The surface this nanobody covers combines strand residues, including an exposed tyrosine and acidic side chains, with neighboring loops, one of which carries a tryptophan. It belongs to an RlpA-like double-psi beta-barrel domain-containing protein from an unclassified Streptomyces.

The target sequence is: MHHGKATFYTDAGTGACGKPLDAATQRIVAVAQKWWTTANPNRDPLCHTKVRVTYRGRSITVPVRDKCWGCAPNAIDLGAPAFAKLGNPAQGVLKGVKWKFVR

The starting nanobody is: QVQLVESGGGLVQAGGSLRLSCAASGATSSIKIMTWFRQAPGKEREFVAAVAWDTGITTYLPSVKGRFTISRDNAKNTVYLQMSSLKPEDTAVYYCGGSLSEHSIDESSMDYWGQGTQVTVSS

The two are predicted to dock like this:
Amino acid sequence: MHHGKATFYTDAGTGACGKPLDAATQRIVAVAQKWWTTANPNRDPLCHTKVRVTYRGRSITVPVRDKCWGCAPNAIDLGAPAFAKLGNPAQGVLKGVKWKFVR
Amino acid sequence: QVQLVESGGGLVQAGGSLRLSCAASGATSSIKIMTWFRQAPGKEREFVAAVAWDTGITTYLPSVKGRFTISRDNAKNTVYLQMSSLKPEDTAVYYCGGSLSEHSIDESSMDYWGQGTQVTVSS
């Protein structure tokens, strides 16, 4: 179980897993570069992993589809629709989220 | 509306040191990652180093790790590349890049580029 903050992003393009993504419309997550174990992220085991995020009693589970090069280790960057399930987008940042990798 | 201006390049003997600077001006508050790339004659532009503006987290090209250090001064909106133990193979034009996204440090993902500064390492 990790404790950190959640932010959101809206980028579109080829994600770290080698597939097209659109963070503005998809419930996905980017995790910090620390967690990635392969030089070519397209084949990283994380690309078959999900993250369960809990914030103030609300929980979602979203697939890992992207890498965040600038994130602190326990920060996560959610696709905008995923963030909106947890908190108000106007906040920009949800502090005190709990999250873990799930199968 | 962001301008990036590199400085600090020059001629140096192998084993020497140089410090490159990249000053950012204009609407800089949205920049998430600052990078250095380099391009030797006849080669493609190559990633050298990146620093995340907010967290200070860094990433390096493996061949320069331990010899080059990227750093930032947020108050001056400036990024530095301290280069030491320079080799002739480090000869290139060095470019500063800025990205609005934390999700790629690829050349194609840079939103802003400087004009470049020449580094020449003689043997």

Every structure and outcome here is a model's prediction, untested by experiment. Numbering runs sequentially along each chain, without an antibody scheme. Each design mutates the binder's parent sequence, meaning the best so far, and is compared with it.

Would you keep or drop a design that changes isoleucine 33 to tyrosine and isoleucine 105 to proline? Drop it; predicted binding suffers greatly. In the parent, Ile105 in CDR3 rests against the target's Trp69, which Ile33 in CDR1 only grazes. The variant has no reliable pose. A bulky ring or a backbone-restricting proline could each disturb this fit.

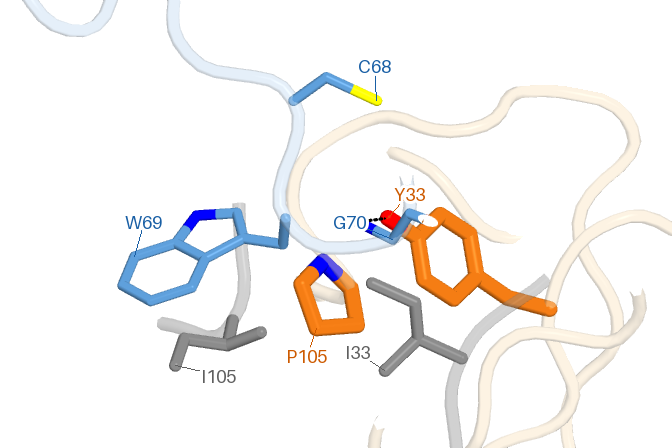
Isoleucine 33 to tyrosine and isoleucine 105 to proline near the target's Trp69, with old side chains gray, new ones orange and target residues blue. The close-ups each come from a single predicted structure, whose polar contacts are dashed; the description keeps to bonds found in a majority of the models.

Is the histidine 103 to asparagine design expected to bind less well than the parent? Yes, much weaker binding is predicted. This CDR3 histidine lies against the target's Tyr9 and Cys68 and hydrogen-bonds to Asp77 and the Lys67 backbone. With asparagine, no convincing complex emerges, suggesting that a small amide cannot replace a ring that both packs and hydrogen-bonds.

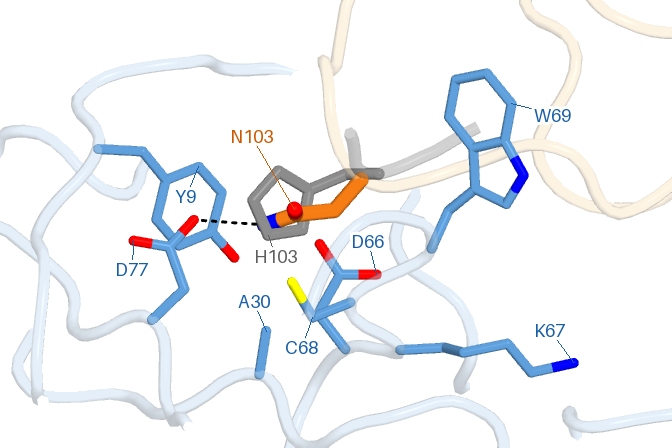
Histidine 103 to asparagine among the target's Tyr9, Lys67, Cys68 and Asp77.

Are serine 101 to glutamine and serine 104 to isoleucine likely to make the binder stickier? No, it is predicted to be less sticky. Gln101 trades serine's hydrogen bond to the target's Asp11 for one to the Ala12 backbone. Ile104 reaches the target's Asp11, Gly13, Thr14 and Leu21, whereas serine only brushed Trp69. However, the binder loses hydrogen bonds to the Trp69 and Gly70 backbones, which may outweigh the new packing.

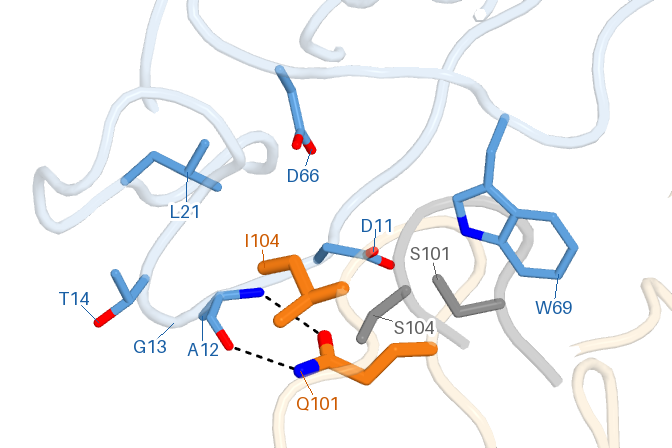
Serine 101 to glutamine and serine 104 to isoleucine beside the target's Asp11, Ala12, Thr14 and Leu21.

Could you check whether serine 104 to leucine gives the target a stronger partner? No, the model predicts a far weaker one, with no dependable pose. Serine's faint contact with the target's Trp69 does not explain this; perhaps a larger hydrophobic side chain here unsettles CDR3.

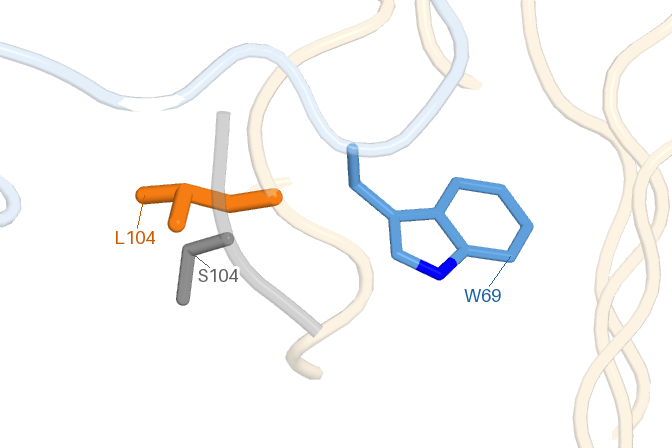
Serine 104 to leucine beside the target's Trp69.

Suppose someone changes threonine 58 to isoleucine and glutamate 102 to arginine. Would that be an upgrade for binding? Yes, a large predicted upgrade, and this design becomes the parent. Glu102 lay against the target's Cys68 and Gly70. Arg102 forms a salt bridge with Asp77, hydrogen-bonds to Thr7, packs against Cys68 and Cys71, and shifts its backbone hydrogen bond from Trp69 to Gly70. Position 58, in CDR2, scarcely meets the target either way. A positive charge plausibly suits this acidic site, although neither mutation is tried alone.

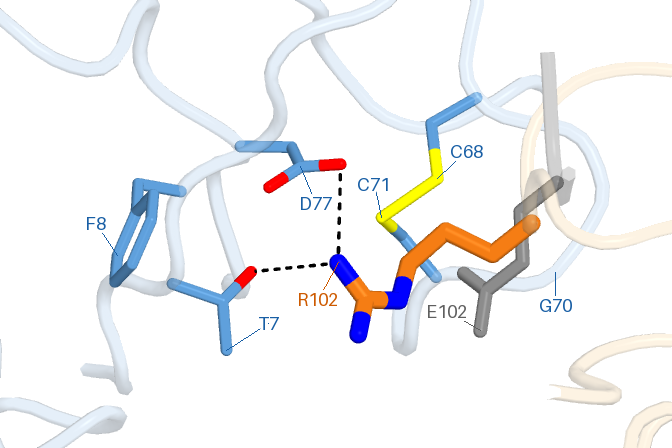
Glutamate 102 to arginine near the target's Thr7, Cys68, Gly70 and Asp77.

Is pairing arginine 102 to valine with histidine 103 to leucine neutral for binding? No, it is predicted to be detrimental. Both retain their backbone hydrogen bonds and some packing. But valine loses the salt bridge to the target's Asp77, and leucine lacks the hydrogen bonds that histidine now makes to Asp66 and Asp77. Hydrophobic contact alone seems a poor match for these carboxylates.

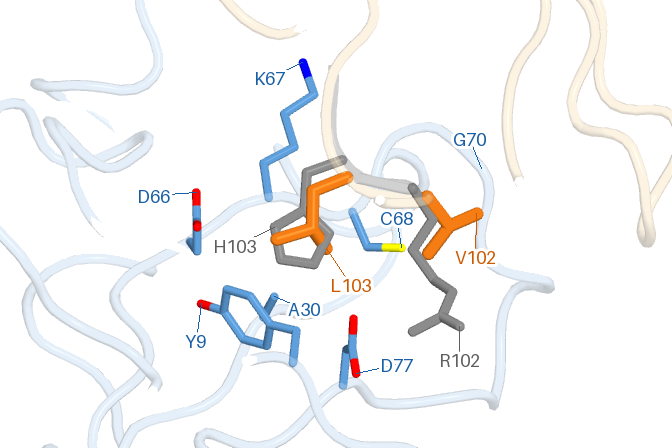
Arginine 102 to valine and histidine 103 to leucine near the target's Tyr9, Asp66 and Asp77.

Would you keep or drop a design with arginine 102 to tyrosine and histidine 103 to tyrosine? Drop it; computed binding falls sharply. Tyr102 contacts only the target's Gly70, while Tyr103 still meets Tyr9 and hydrogen-bonds to Asp66. Neither engages Asp77, which may be the main cost. The binder's Ser109 also takes over from Ser101 in bonding to the target's Asp11.

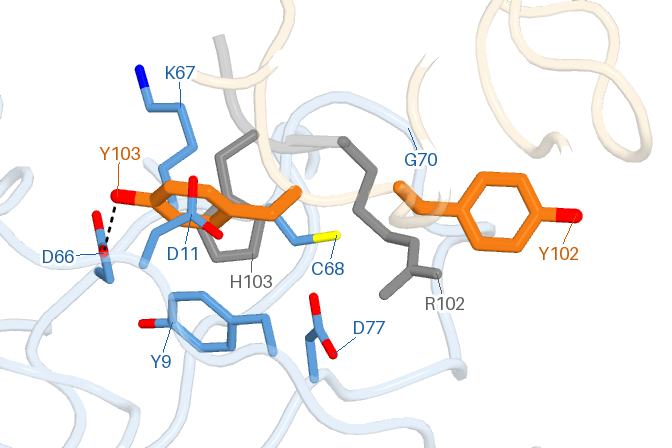
Arginine 102 to tyrosine and histidine 103 to tyrosine near the target's Tyr9, Asp66, Gly70 and Asp77.

Would one expect histidine 103 to tryptophan to bind less well than the parent? Yes, it is expected to bind much less well, and the model cannot place it confidently. Tryptophan offers a ring and a hydrogen-bond donor, but is probably too large for histidine's niche among the target's Tyr9, Cys68 and Asp77.

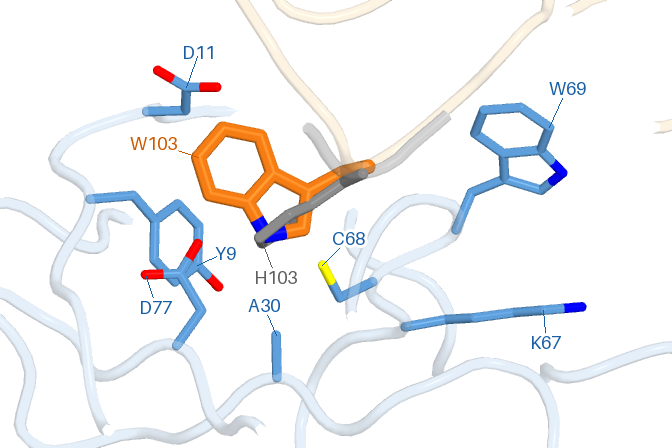
Histidine 103 to tryptophan among the target's Tyr9, Cys68 and Asp77.

Is the binder likely to be stickier with isoleucine 33 to threonine and serine 101 to aspartate? No, it is modelled as far less sticky. Thr33 still contacts the target's Trp69, as isoleucine does. Asp101 replaces a hydrogen bond to the target's Asp11 with a nearby like charge, and the binder's Arg102 loses its salt bridge. Repulsion is a reasonable suspect, though the threonine may contribute.

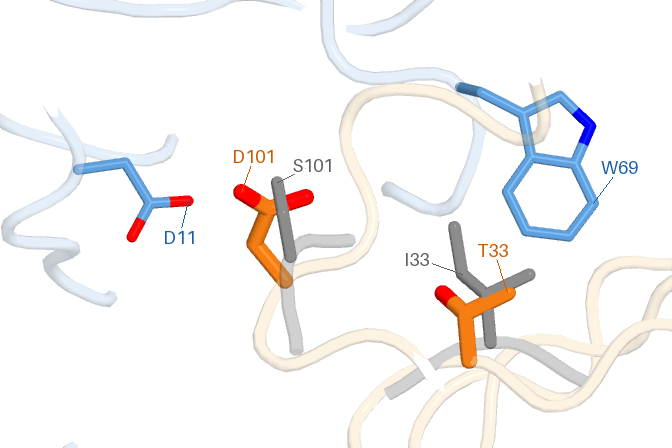
Isoleucine 33 to threonine and serine 101 to aspartate beside the target's Trp69 and Asp11.

Can you check whether serine 29 to phenylalanine with aspartate 111 to arginine makes a stronger partner? Yes, a stronger one is predicted, and both mutations carry forward. Neither position, in CDR1 and CDR3 respectively, steadily touches the target before or after. The binder's Ala52 regains contact with the target's Gly70, but the contacts offer no clear explanation.

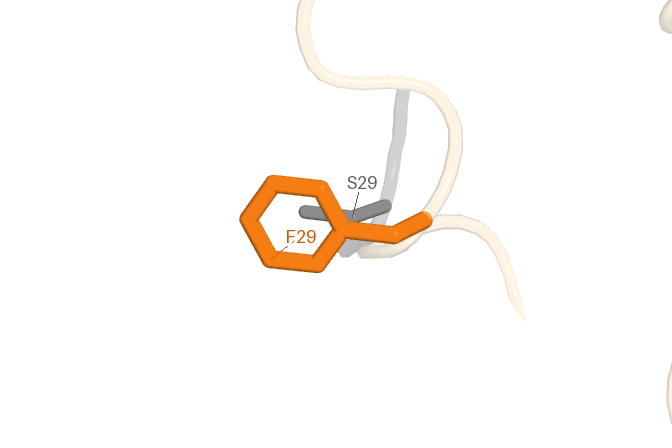
Serine 29 to phenylalanine, with no target residue close enough to draw.

Suppose someone swaps isoleucine 105 to leucine. Would that upgrade binding? No, it is a predicted downgrade. Both side chains lean on the target's Trp69, so the contacts do not distinguish them. Isoleucine's branch next to the backbone may give a better fit or a steadier loop.

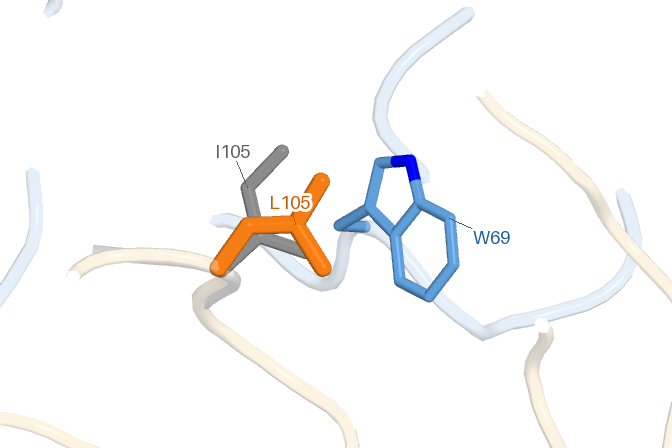
Isoleucine 105 to leucine against the target's Trp69.

Is aspartate 54 to glutamate neutral as far as binding goes? No, it is computed to be beneficial, and this becomes the parent sequence. Neither residue at this CDR2 position makes lasting target contact. Elsewhere, the binder's Arg102 moves its hydrogen bond from the target's Thr7 to the Phe8 backbone and leaves Cys68, while the binder's Ile57 leaves Gly70. Any benefit appears indirect.

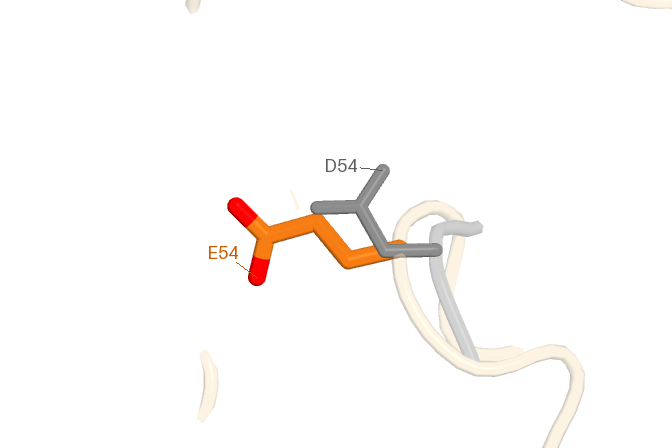
Aspartate 54 to glutamate, with no target residue near enough to show.

Would you keep or drop leucine 100 to glycine combined with histidine 103 to serine? Drop it; predicted binding is far poorer, with no trustworthy pose. Serine is probably too short to span the target's Tyr9, Ala30, Asp66 and Asp77 as histidine does. Leu100 has no steady target contact, but glycine could loosen CDR3.

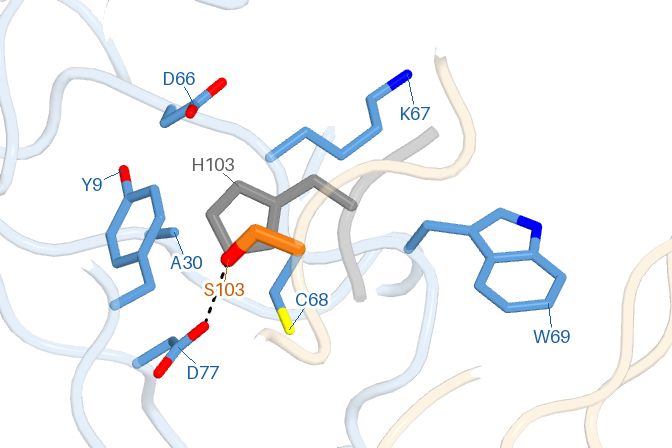
Histidine 103 to serine among the target's Tyr9, Ala30, Asp66 and Asp77.

Is a design with arginine 102 to tryptophan and isoleucine 105 to serine expected to bind less well than the parent? Yes, far weaker binding is predicted, and the pose becomes uncertain. The pair removes both the charge facing the target's Asp77 and a hydrophobic partner for Trp69; either loss could matter.

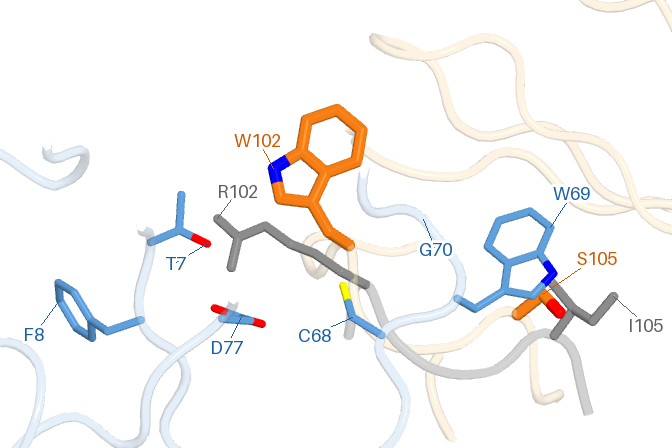
Arginine 102 to tryptophan and isoleucine 105 to serine near the target's Asp77 and Trp69.

Are serine 101 to asparagine and histidine 103 to tyrosine likely to add stickiness? No, the binder is predicted to be much less sticky, and no firm pose is found. Both replacements can hydrogen-bond, but their larger side chains may spoil the parent's geometry against the target's Asp11, Asp66 and Asp77.

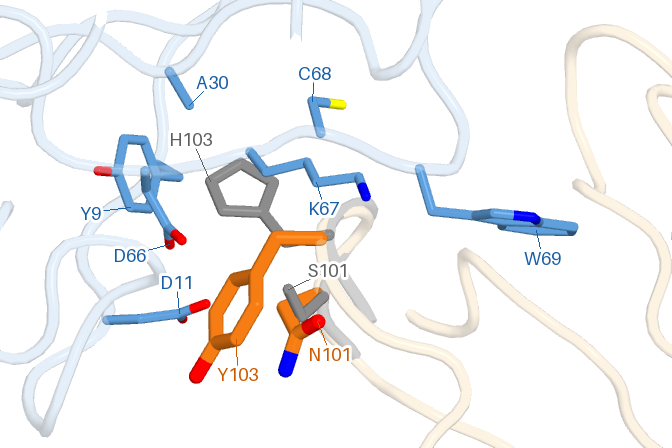
Serine 101 to asparagine and histidine 103 to tyrosine, laid onto the parent's pose near the target's Tyr9, Asp11 and Asp66.

Could you check whether isoleucine 57 to glycine gives the target a stronger partner? No, a much weaker one is predicted, without a credible pose. Ile57 in CDR2 presses against the target's Trp69. Glycine removes that side chain and adds flexibility, probably undermining the packing around the tryptophan.

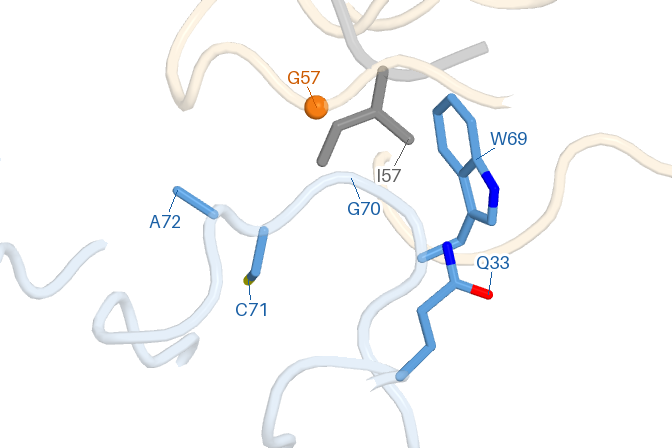
Isoleucine 57 to glycine near the target's Trp69 and Gly70.

The best design overall carries serine 29 to phenylalanine, aspartate 54 to glutamate, threonine 58 to isoleucine, glutamate 102 to arginine and aspartate 111 to arginine. It is predicted to bind far better than the start, with a confidently modelled interface.

Its sequence is: QVQLVESGGGLVQAGGSLRLSCAASGATFSIKIMTWFRQAPGKEREFVAAVAWETGIITYLPSVKGRFTISRDNAKNTVYLQMSSLKPEDTAVYYCGGSLSRHSIDESSMRYWGQGTQVTVSS

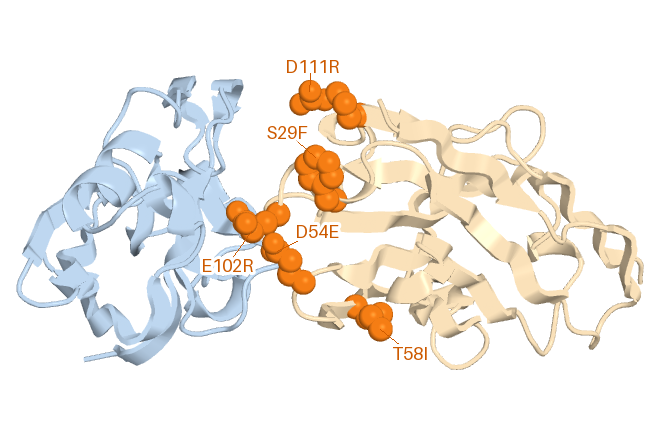
The final complex, with the target pale blue, the binder pale orange and side chains that differ from the start as orange spheres.

The predictions favor a CDR3 that complements the target's aspartates: a small hydroxyl from Ser101 for Asp11, a positive Arg102 for Asp77, and His103 fitting against Tyr9 while bonding to Asp66 and Asp77. The binder's backbone at 102 and 103 pairs with the target's Gly70 and Trp69.

They also favor surrounding the target's Trp69 with aliphatic side chains, especially the binder's Ile57 and Ile105, supported by Ile33, Ala50 and Ala52. The binder's Thr55 and Thr59 add hydrogen bonds to the target's Gly70 and Trp69.

In the binder, the predictions argue against replacing His103, putting leucine at 104 or 105, or stripping the side chain from 57. Negative charge at 101 and loss of Arg102 also look unfavorable, though that evidence comes from paired mutations.